A proline, its side chain curled back onto its own backbone, sits in a loop just beyond a helix rich in glutamate. This surface belongs to our target, macrophage migration inhibitory factor (MIF) from Eubacteriales.

The target sequence: MPRITVKTNVFLNREKKYRMTLEFKEAIELIPCEKASFVMADFEDEAFMLFGDEAASDPCAAIEVAVIQDAIDKYDKEIFVQVLARMTETVMKYTQIPEDRIFAYYRNSPLWTYKRQDIIGTLVHV

The starting binder, a nanobody: EVQLVESGGGLVQAGGSLRLSCVASGITISDRSMAWYRQPPGNERDWVATIGRKLPAYADSVKGRFTVSRDNAKNTLYLQMNSLEPEDTATYYCWDGWDDIWGQGTLVTVSS

In silico complex, binder last:
């Protein structure tokens, strides 16, 4: 079950958040064993963020994608990099933040539950 | 029983084109991502292309030359390969990532 968090110091209205989530779902479908219907996206916009040597609120963002443990090691790394690249493009499109001020990364999560059940054994295994 | 059967491989000169097909049975390919991999002689399998419900993705080595698509009515995955190079010589496999099922492969040989 992928969970996507966008943190940015830029304002995002609800329509933008909705449209960005649709684009994130399309990108997630490129990852084997991930389903767009299980995507949960949340946004922390207008955050206080400092990046680099800048003291001002110059635009920036971070994209975190929580995925199940070992999925990245099982499948070709290039696929996962291209997914993050598409999510970065989506953030650039709706915020106008320059690419060099956006980080995107995966967070491995070793244990997941859904409906009070462990879902790791039913989604991805090696 | 899930089966994937590739076809369309063969010998082609550099600069030529081929279209590979992968016919699926026992699954409906329109509801999942499907992929093409290739195994060059004496090497590991390399990712070539993936297609989700809406978006394709390509390895950098084939971007702009290869196109992945599907025909949902025929339950068939395609790989259109243009501007072929000798480095594209490999056995090409289709893959269902949901069920982790591979086809038997189809050999593509690109001569100079």
């Amino acid at each position: 079950m992928p969970r996507i968090t966008v943190k940015t110091n830029v304002f995002l209205n609800r329509e933008k958040k909705y449209r960005m989530t649709l684009e994130f779902k399309e990108a997630i479908e490129l990852i084997p064993c991930e389903k767009a219907s299980f995507v949960m996206a949340d946004f922390e916009d207008e955050a206080f963020m400092l990046f680099g040597d800048e003291a001002a609120s110059d635009p920036c963002a971070a994209i975190e994608v929580a995925v199940i443990q070992d999925a990245i090691d099982k499948y070709d790394k290039e696929i996962f990099v291209q997914v993050l690249a598409r999510m970065t493009e989506t953030v650039m499109k709706y915020t106008q933040i320059p690419e060099d001020r956006i980080f995107a990364y995966y967070r491995n999560s070793p244990l997941w539950t859904y409906k009070r059940q462990d879902i790791i054994g039913t989604l991805v295994h090696v | 029983e899930v089966q994937l059967v590739e076809s369309g491989g063969g010998l082609v000169q550099a600069g030529g084109s081929l279209r590979l097909s992968c016919v699926a049975s026992g699954i409906t390919i329109s509801d999942r991502s499907m992929a093409w991999y290739r195994q060059p002689p004496g090497n590991e399998r390399d990712w070539v292309a993936t297609i989700g419900r809406k978006l394709p993705a390509y390895a950098d080595s084939v971007k702009g030359r290869f196109t992945v698509s599907r025909d949902n009515a025929k339950n068939t995955l395609y790989l259109q390969m243009n501007s072929l190079e000798p480095e594209d010589t490999a056995t090409y496999y289709c893959w269902d990532g949901w069920d982790d099922i591979w086809g038997q492969g189809t050999l593509v040989t690109v001569s100079s």

Nothing here has been measured; every structure and every effect is predicted. Residues are numbered sequentially along each chain, without an antibody numbering scheme. Each step tests a mutation against the current lead, which at first is the starting nanobody, a design with no reliably modelled position on the target.

## Step 1: Gly52→Arg

Can you tell me whether Gly52→Arg, in the binder's CDR2 loop, improves affinity? No, predicted affinity drops. A long, positive side chain replaces the smallest residue, but neither version docks convincingly, so no contact explains the loss. We keep glycine.

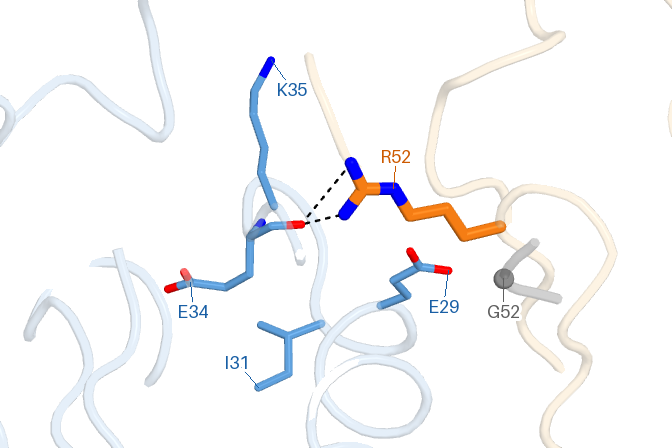
Gly52→Arg with target Glu29, Ile31, Glu34 and Lys35, showing the old side chain in gray, the new one in orange and target residues in blue. Here and below, any dashes link polar atoms that lie close in one sampled model; the description keeps to bonds found in a majority of the models.

## Step 2: Lys54→Ala

Is Lys54→Ala, also in CDR2, bad news for binding? Yes, predicted binding suffers. Alanine gives up lysine's reach and positive charge, which might matter on an acidic surface. With both poses uncertain, that is only a guess. Lysine stays.

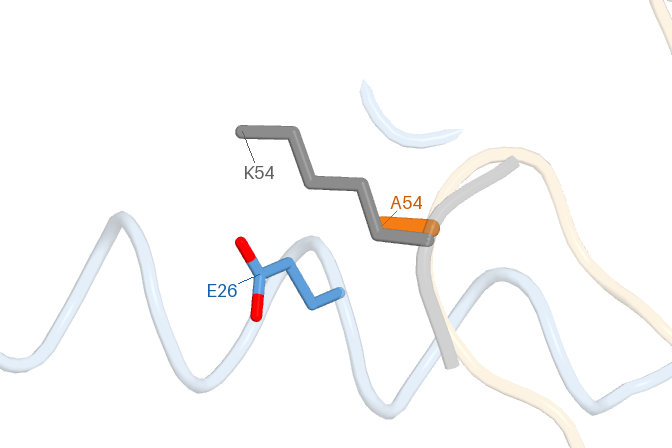
Lys54→Ala with target Glu26.

## Step 3: Ala59→Arg

What does Ala59→Arg in CDR2 do to affinity? Nothing meaningful; predicted affinity holds steady. The arginine only grazes target Glu78, and opposite charges meeting so lightly seem to contribute little. The current lead is unchanged.

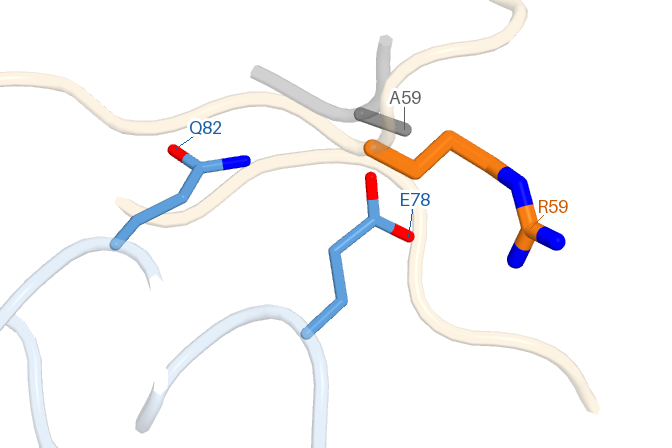
Ala59→Arg with target Glu78 and Gln82.

## Step 4: Gly52→Lys

Does Gly52→Lys strengthen the binder's hold? No, predicted binding gets weaker, and the complex remains poorly defined. Both long, positive residues have now fared worse at this CDR2 position, though without a trustworthy pose we cannot separate size from charge. We set it aside.

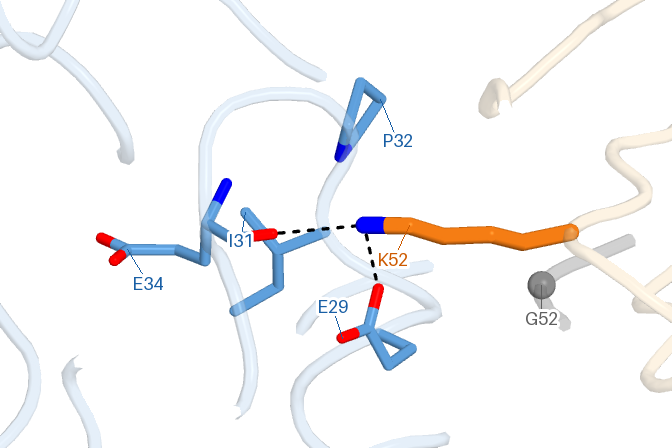
Gly52→Lys with target Glu29, Ile31, Pro32 and Glu34.

## Step 5: Arg53→Lys

Would you expect Arg53→Lys in CDR2 to improve affinity? Predicted affinity is steady. The lysine lies against target Glu29, while the arginine's placement is uncertain. The swap preserves positive charge and most of the length, which may be why it matters so little. Arginine remains.

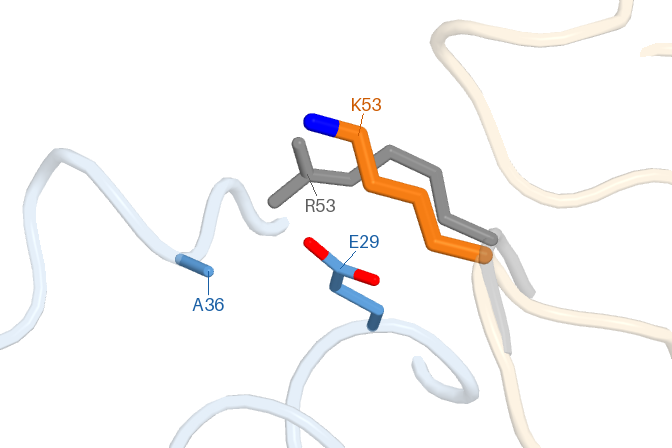
Arg53→Lys with target Glu29 and Ala36.

## Step 6: Ser33→Ala

Does Ser33→Ala in CDR1 spell trouble for binding? No, the prediction is neutral. The residue loses its hydroxyl and stays small. Since neither design settles on the target, we learn little about what that hydroxyl can do. We keep serine.

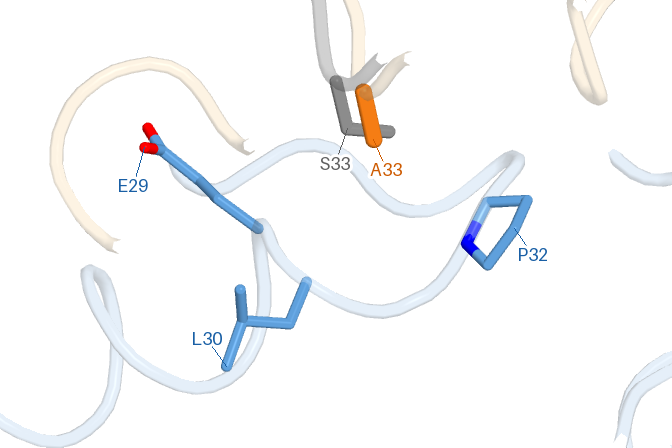
Ser33→Ala with target Glu29, Leu30 and Pro32.

## Step 7: Ala57→Arg

What does Ala57→Arg do to the binder's affinity? It lowers it in the prediction. This CDR2 position takes on bulk and charge, but there is no dependable pose before or after to show us the cause. Alanine stays.

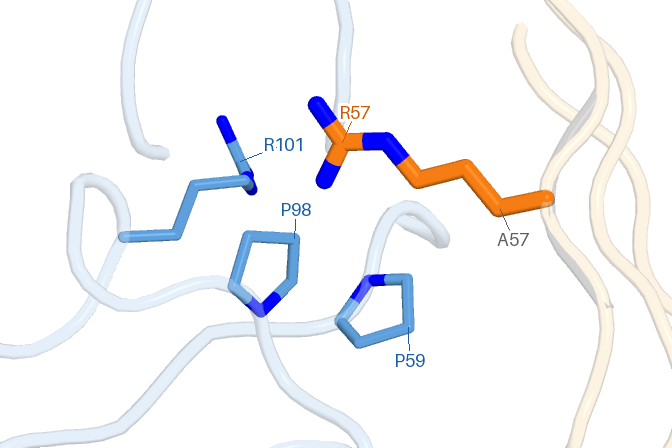
Ala57→Arg with target Pro59, Pro98 and Arg101, the old binder laid onto the new pose.

## Step 8: Thr50→Leu

Does Thr50→Leu in CDR2 tighten the hold? No, predicted binding stays roughly where it was. Leucine rests against target Leu30 and Pro32, sensible company for a hydrophobic side chain, yet this brings no clear gain over the poorly placed starting design. We retain threonine.

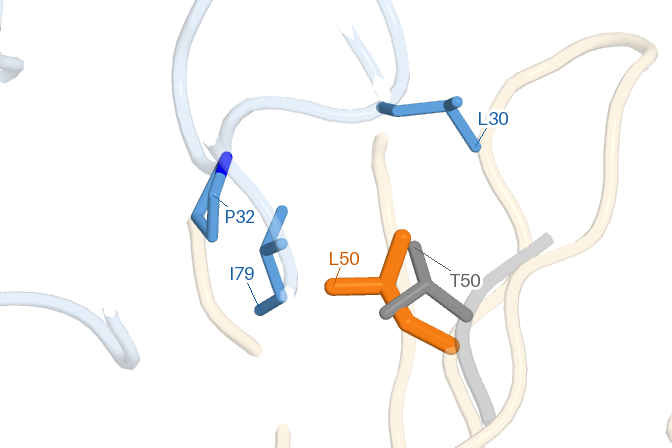
Thr50→Leu with target Leu30, Pro32 and Ile79.

## Step 9: Trp95→Leu

Can you say whether Trp95→Leu in CDR3 improves affinity? Yes, predicted affinity improves greatly. The binder now finds a credible pose, with Leu95 against the ring of target Pro32. Leucine keeps the nonpolar character in a smaller shape, so a plausible reading is that tryptophan's bulk prevented the surfaces from meeting. This design becomes the current lead.

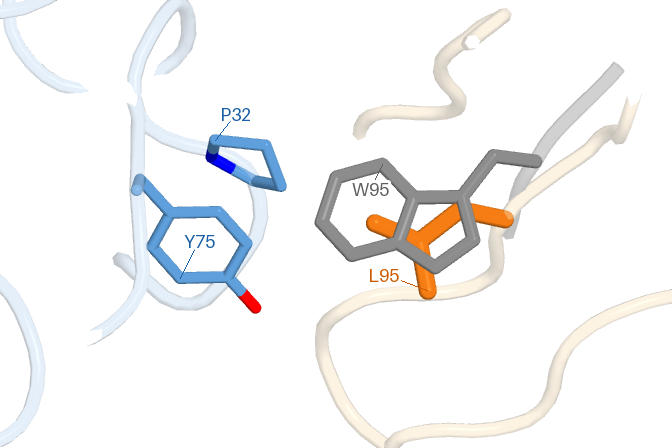
Trp95→Leu with target Pro32 and Tyr75.

## Step 10: Ala59→Arg

With Leu95 in place, is Ala59→Arg bad news? No, it is neutral news for predicted binding. Alanine brushes target Glu78 and Gln82, whereas arginine forms salt bridges with Asp76 and Glu78 and leans on the latter. Why no gain? Perhaps the cost of stripping water from the charges and restraining a flexible side chain cancels the attraction. We keep alanine.

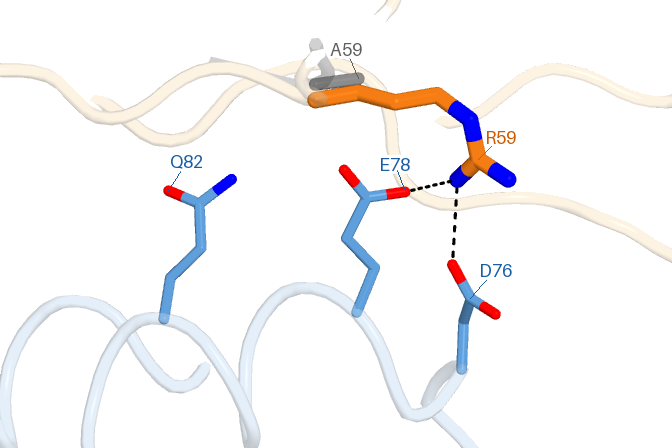
Ala59→Arg with target Asp76, Glu78 and Gln82.

## Step 11: Gly52→Ala

What does Gly52→Ala do to the current lead's affinity? It lowers the predicted affinity. Glycine just reaches target Glu29, and alanine's methyl group makes fuller contact with it. Next door, however, the backbone of binder Arg53 loses its hydrogen bond to Glu29. In this version of CDR2, the trade appears unfavorable, and glycine stays.

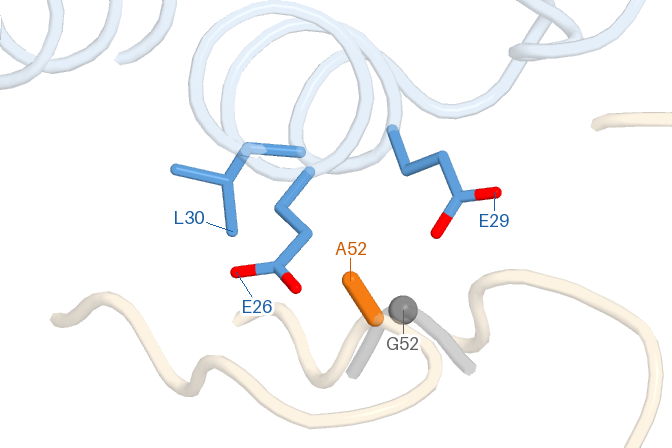
Gly52→Ala with target Glu26, Glu29 and Leu30.

## Step 12: Trp98→Gln

Does Trp98→Gln in CDR3 strengthen the hold? No, predicted binding gets far weaker. Tryptophan lies across target Cys33 and Lys35 and hydrogen bonds to the backbone of Glu34. With glutamine, the binder no longer docks reliably. Glutamine can also donate a hydrogen bond, so the broad, rigid ring is probably what is missed. Tryptophan stays.

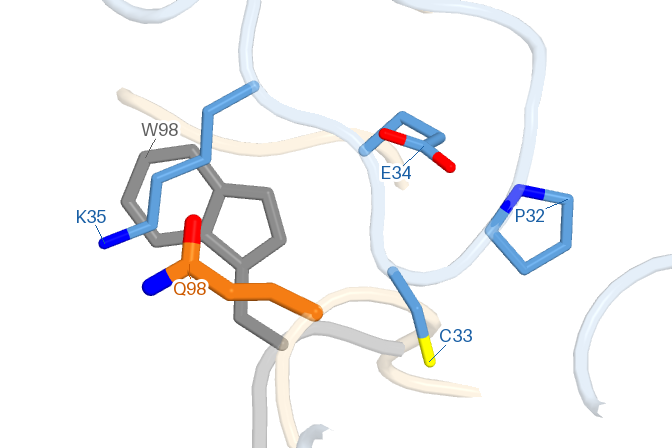
Trp98→Gln with target Pro32, Cys33, Glu34 and Lys35.

## Step 13: Thr50→Phe

Would you expect Thr50→Phe to improve affinity? Predicted affinity drops sharply. Threonine touches target Leu30 and hydrogen bonds to its backbone; phenylalanine leaves the whole pose in doubt. Leucine also lacks the hydroxyl and was tolerated, so the ring's bulk is a likely culprit, although that comparison used the starting design. We keep threonine.

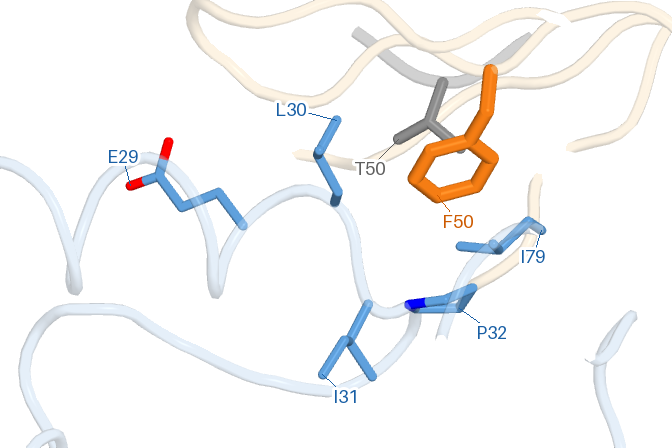
Thr50→Phe with target Glu29, Leu30, Ile31, Pro32 and Ile79.

## Step 14: Gly97→Ser

Is Gly97→Ser in CDR3 bad for binding? Yes, predicted binding suffers badly. Glycine skims target Pro32, Cys33 and Tyr75. Serine makes a backbone-to-backbone hydrogen bond with Cys33, and binder Asp100 gains a hydrogen bond to Tyr75.

Meanwhile, the binder's Leu95 leaves Pro32, its Arg53 stops resting on Glu29, and its Thr50 loses the bond to Leu30's backbone. Even a small side chain here seems to shift the wider interface. Glycine remains.

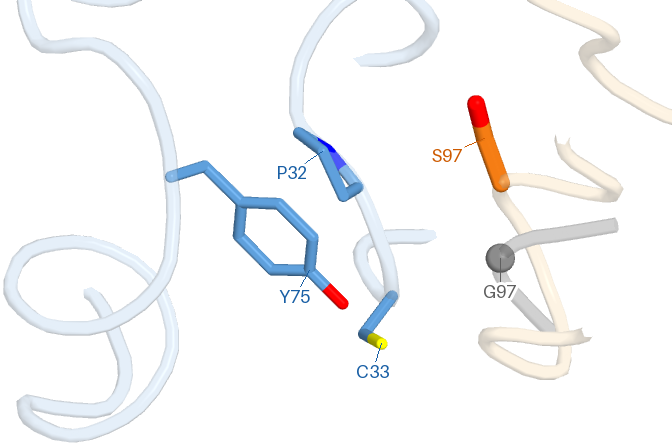
Gly97→Ser with target Pro32, Cys33 and Tyr75.

## Step 15: Ser33→Leu

What does Ser33→Leu do to affinity? It lowers the predicted affinity steeply. This CDR1 serine hydrogen bonds to the backbone of target Glu29, and with leucine no convincing pose survives. Leucine cannot make that side-chain bond and probably crowds the spot. Alanine's neutral result hints at size, but it came from a binder with no settled pose. Serine stays.

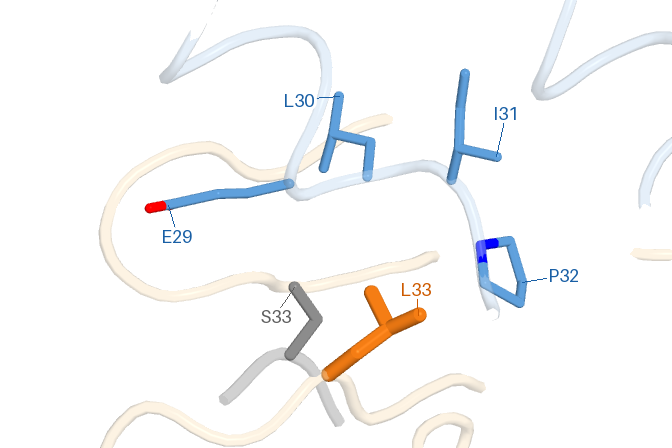
Ser33→Leu with target Glu29, Leu30, Ile31 and Pro32.

## Step 16: Pro56→Leu

Does Pro56→Leu in CDR2 strengthen the binder's hold? Yes, it strengthens predicted binding. Both residues hydrogen bond through their backbone to target Arg86, so the differences lie elsewhere. The binder's framework Tyr37 now meets target Pro32 and Tyr75 and hydrogen bonds to the backbone of Tyr75, while binder Lys54 loses its salt bridge with Glu26.

Removing proline's constraint may let the loop relax and the binder seat differently. We carry Leu56 forward with Leu95 in the current lead.

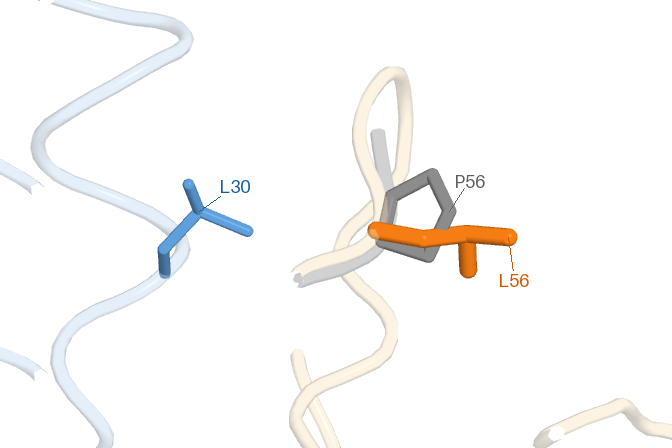
Pro56→Leu with target Leu30.

## Step 17: Gly52→Ala

With Leu56 in place, can you tell me whether Gly52→Ala improves affinity? Yes, predicted affinity improves, and we keep the mutation. Glycine here has no consistent partner, while alanine nestles against target Glu29. Binder Gly97 also gains a backbone-to-backbone hydrogen bond with Cys33. In exchange, binder Tyr37 loses its contact with Pro32 and its bond to Tyr75, and Thr50 loses its bond to Leu30.

The same mutation fared worse in step 11, and only position 56 distinguishes the two backgrounds. Perhaps the loop accommodates a methyl group once the proline is gone; this time, no loss of Arg53's backbone bond accompanies it.

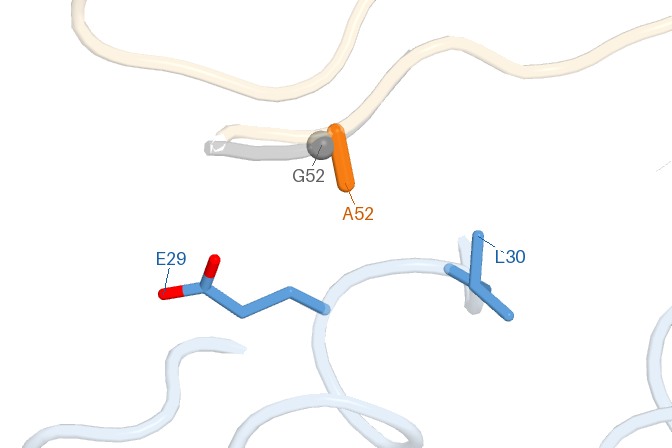
Gly52→Ala with target Glu29 and Leu30.

## What this target wants

The best design combines Trp95→Leu, Pro56→Leu and Gly52→Ala. It has a confidently modelled interface and is predicted to bind far better than the start.

Its sequence: EVQLVESGGGLVQAGGSLRLSCVASGITISDRSMAWYRQPPGNERDWVATIARKLLAYADSVKGRFTVSRDNAKNTLYLQMNSLEPEDTATYYCLDGWDDIWGQGTLVTVSS

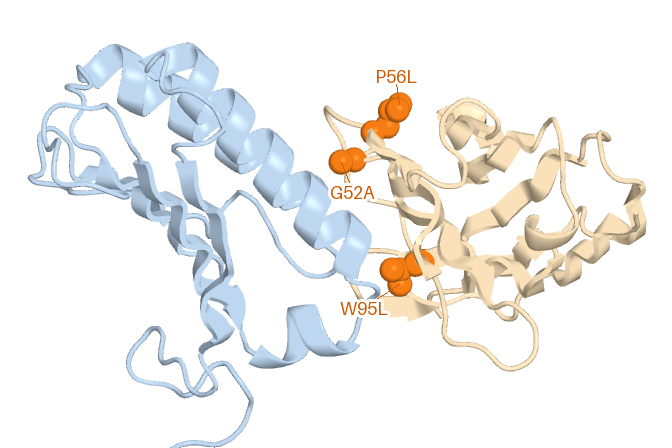
The whole final complex, with the target in pale blue, the binder in pale orange and side chains that differ from the start as orange spheres.

Around the target's proline loop and Tyr75, the predictions favor carefully sized side chains in CDR3. Position 95 prefers leucine to tryptophan, and that leucine ends up against Tyr75. Position 97 prefers glycine, whose backbone meets that of Cys33, and position 98 prefers the large ring of tryptophan against Lys35. Binder Asp100 adds a salt bridge to Lys74 and a hydrogen bond to Tyr75, which binder Trp102 also touches.

Along the helix bearing target Glu26, Glu29 and Leu30, the predictions favor compact residues: serine at binder position 33, threonine at 50, and alanine at 52 provided that 56 is leucine. Binder Arg53 pairs with Glu29, Lys54 rests on Glu26, and Leu55 and Ala57 cover Leu30.

From target Asp76 to Arg86, the binder makes its hydrogen bonds through the backbone of Trp47, Leu56, Tyr58 and Asp60, with Trp47 also lying across the surface. Binder Asp46 and Asp60 sit near the similarly charged Asp76 and Glu78, a possible repulsion that remains untested.

The predictions argue against leucine at binder position 33, phenylalanine at 50, serine at 97 and glutamine at 98. They also give no reward for simply adding positive charge to face this acidic site: it fares worse at 52 and 57 in the unsettled starting design, and brings nothing at 59 even when salt bridges form.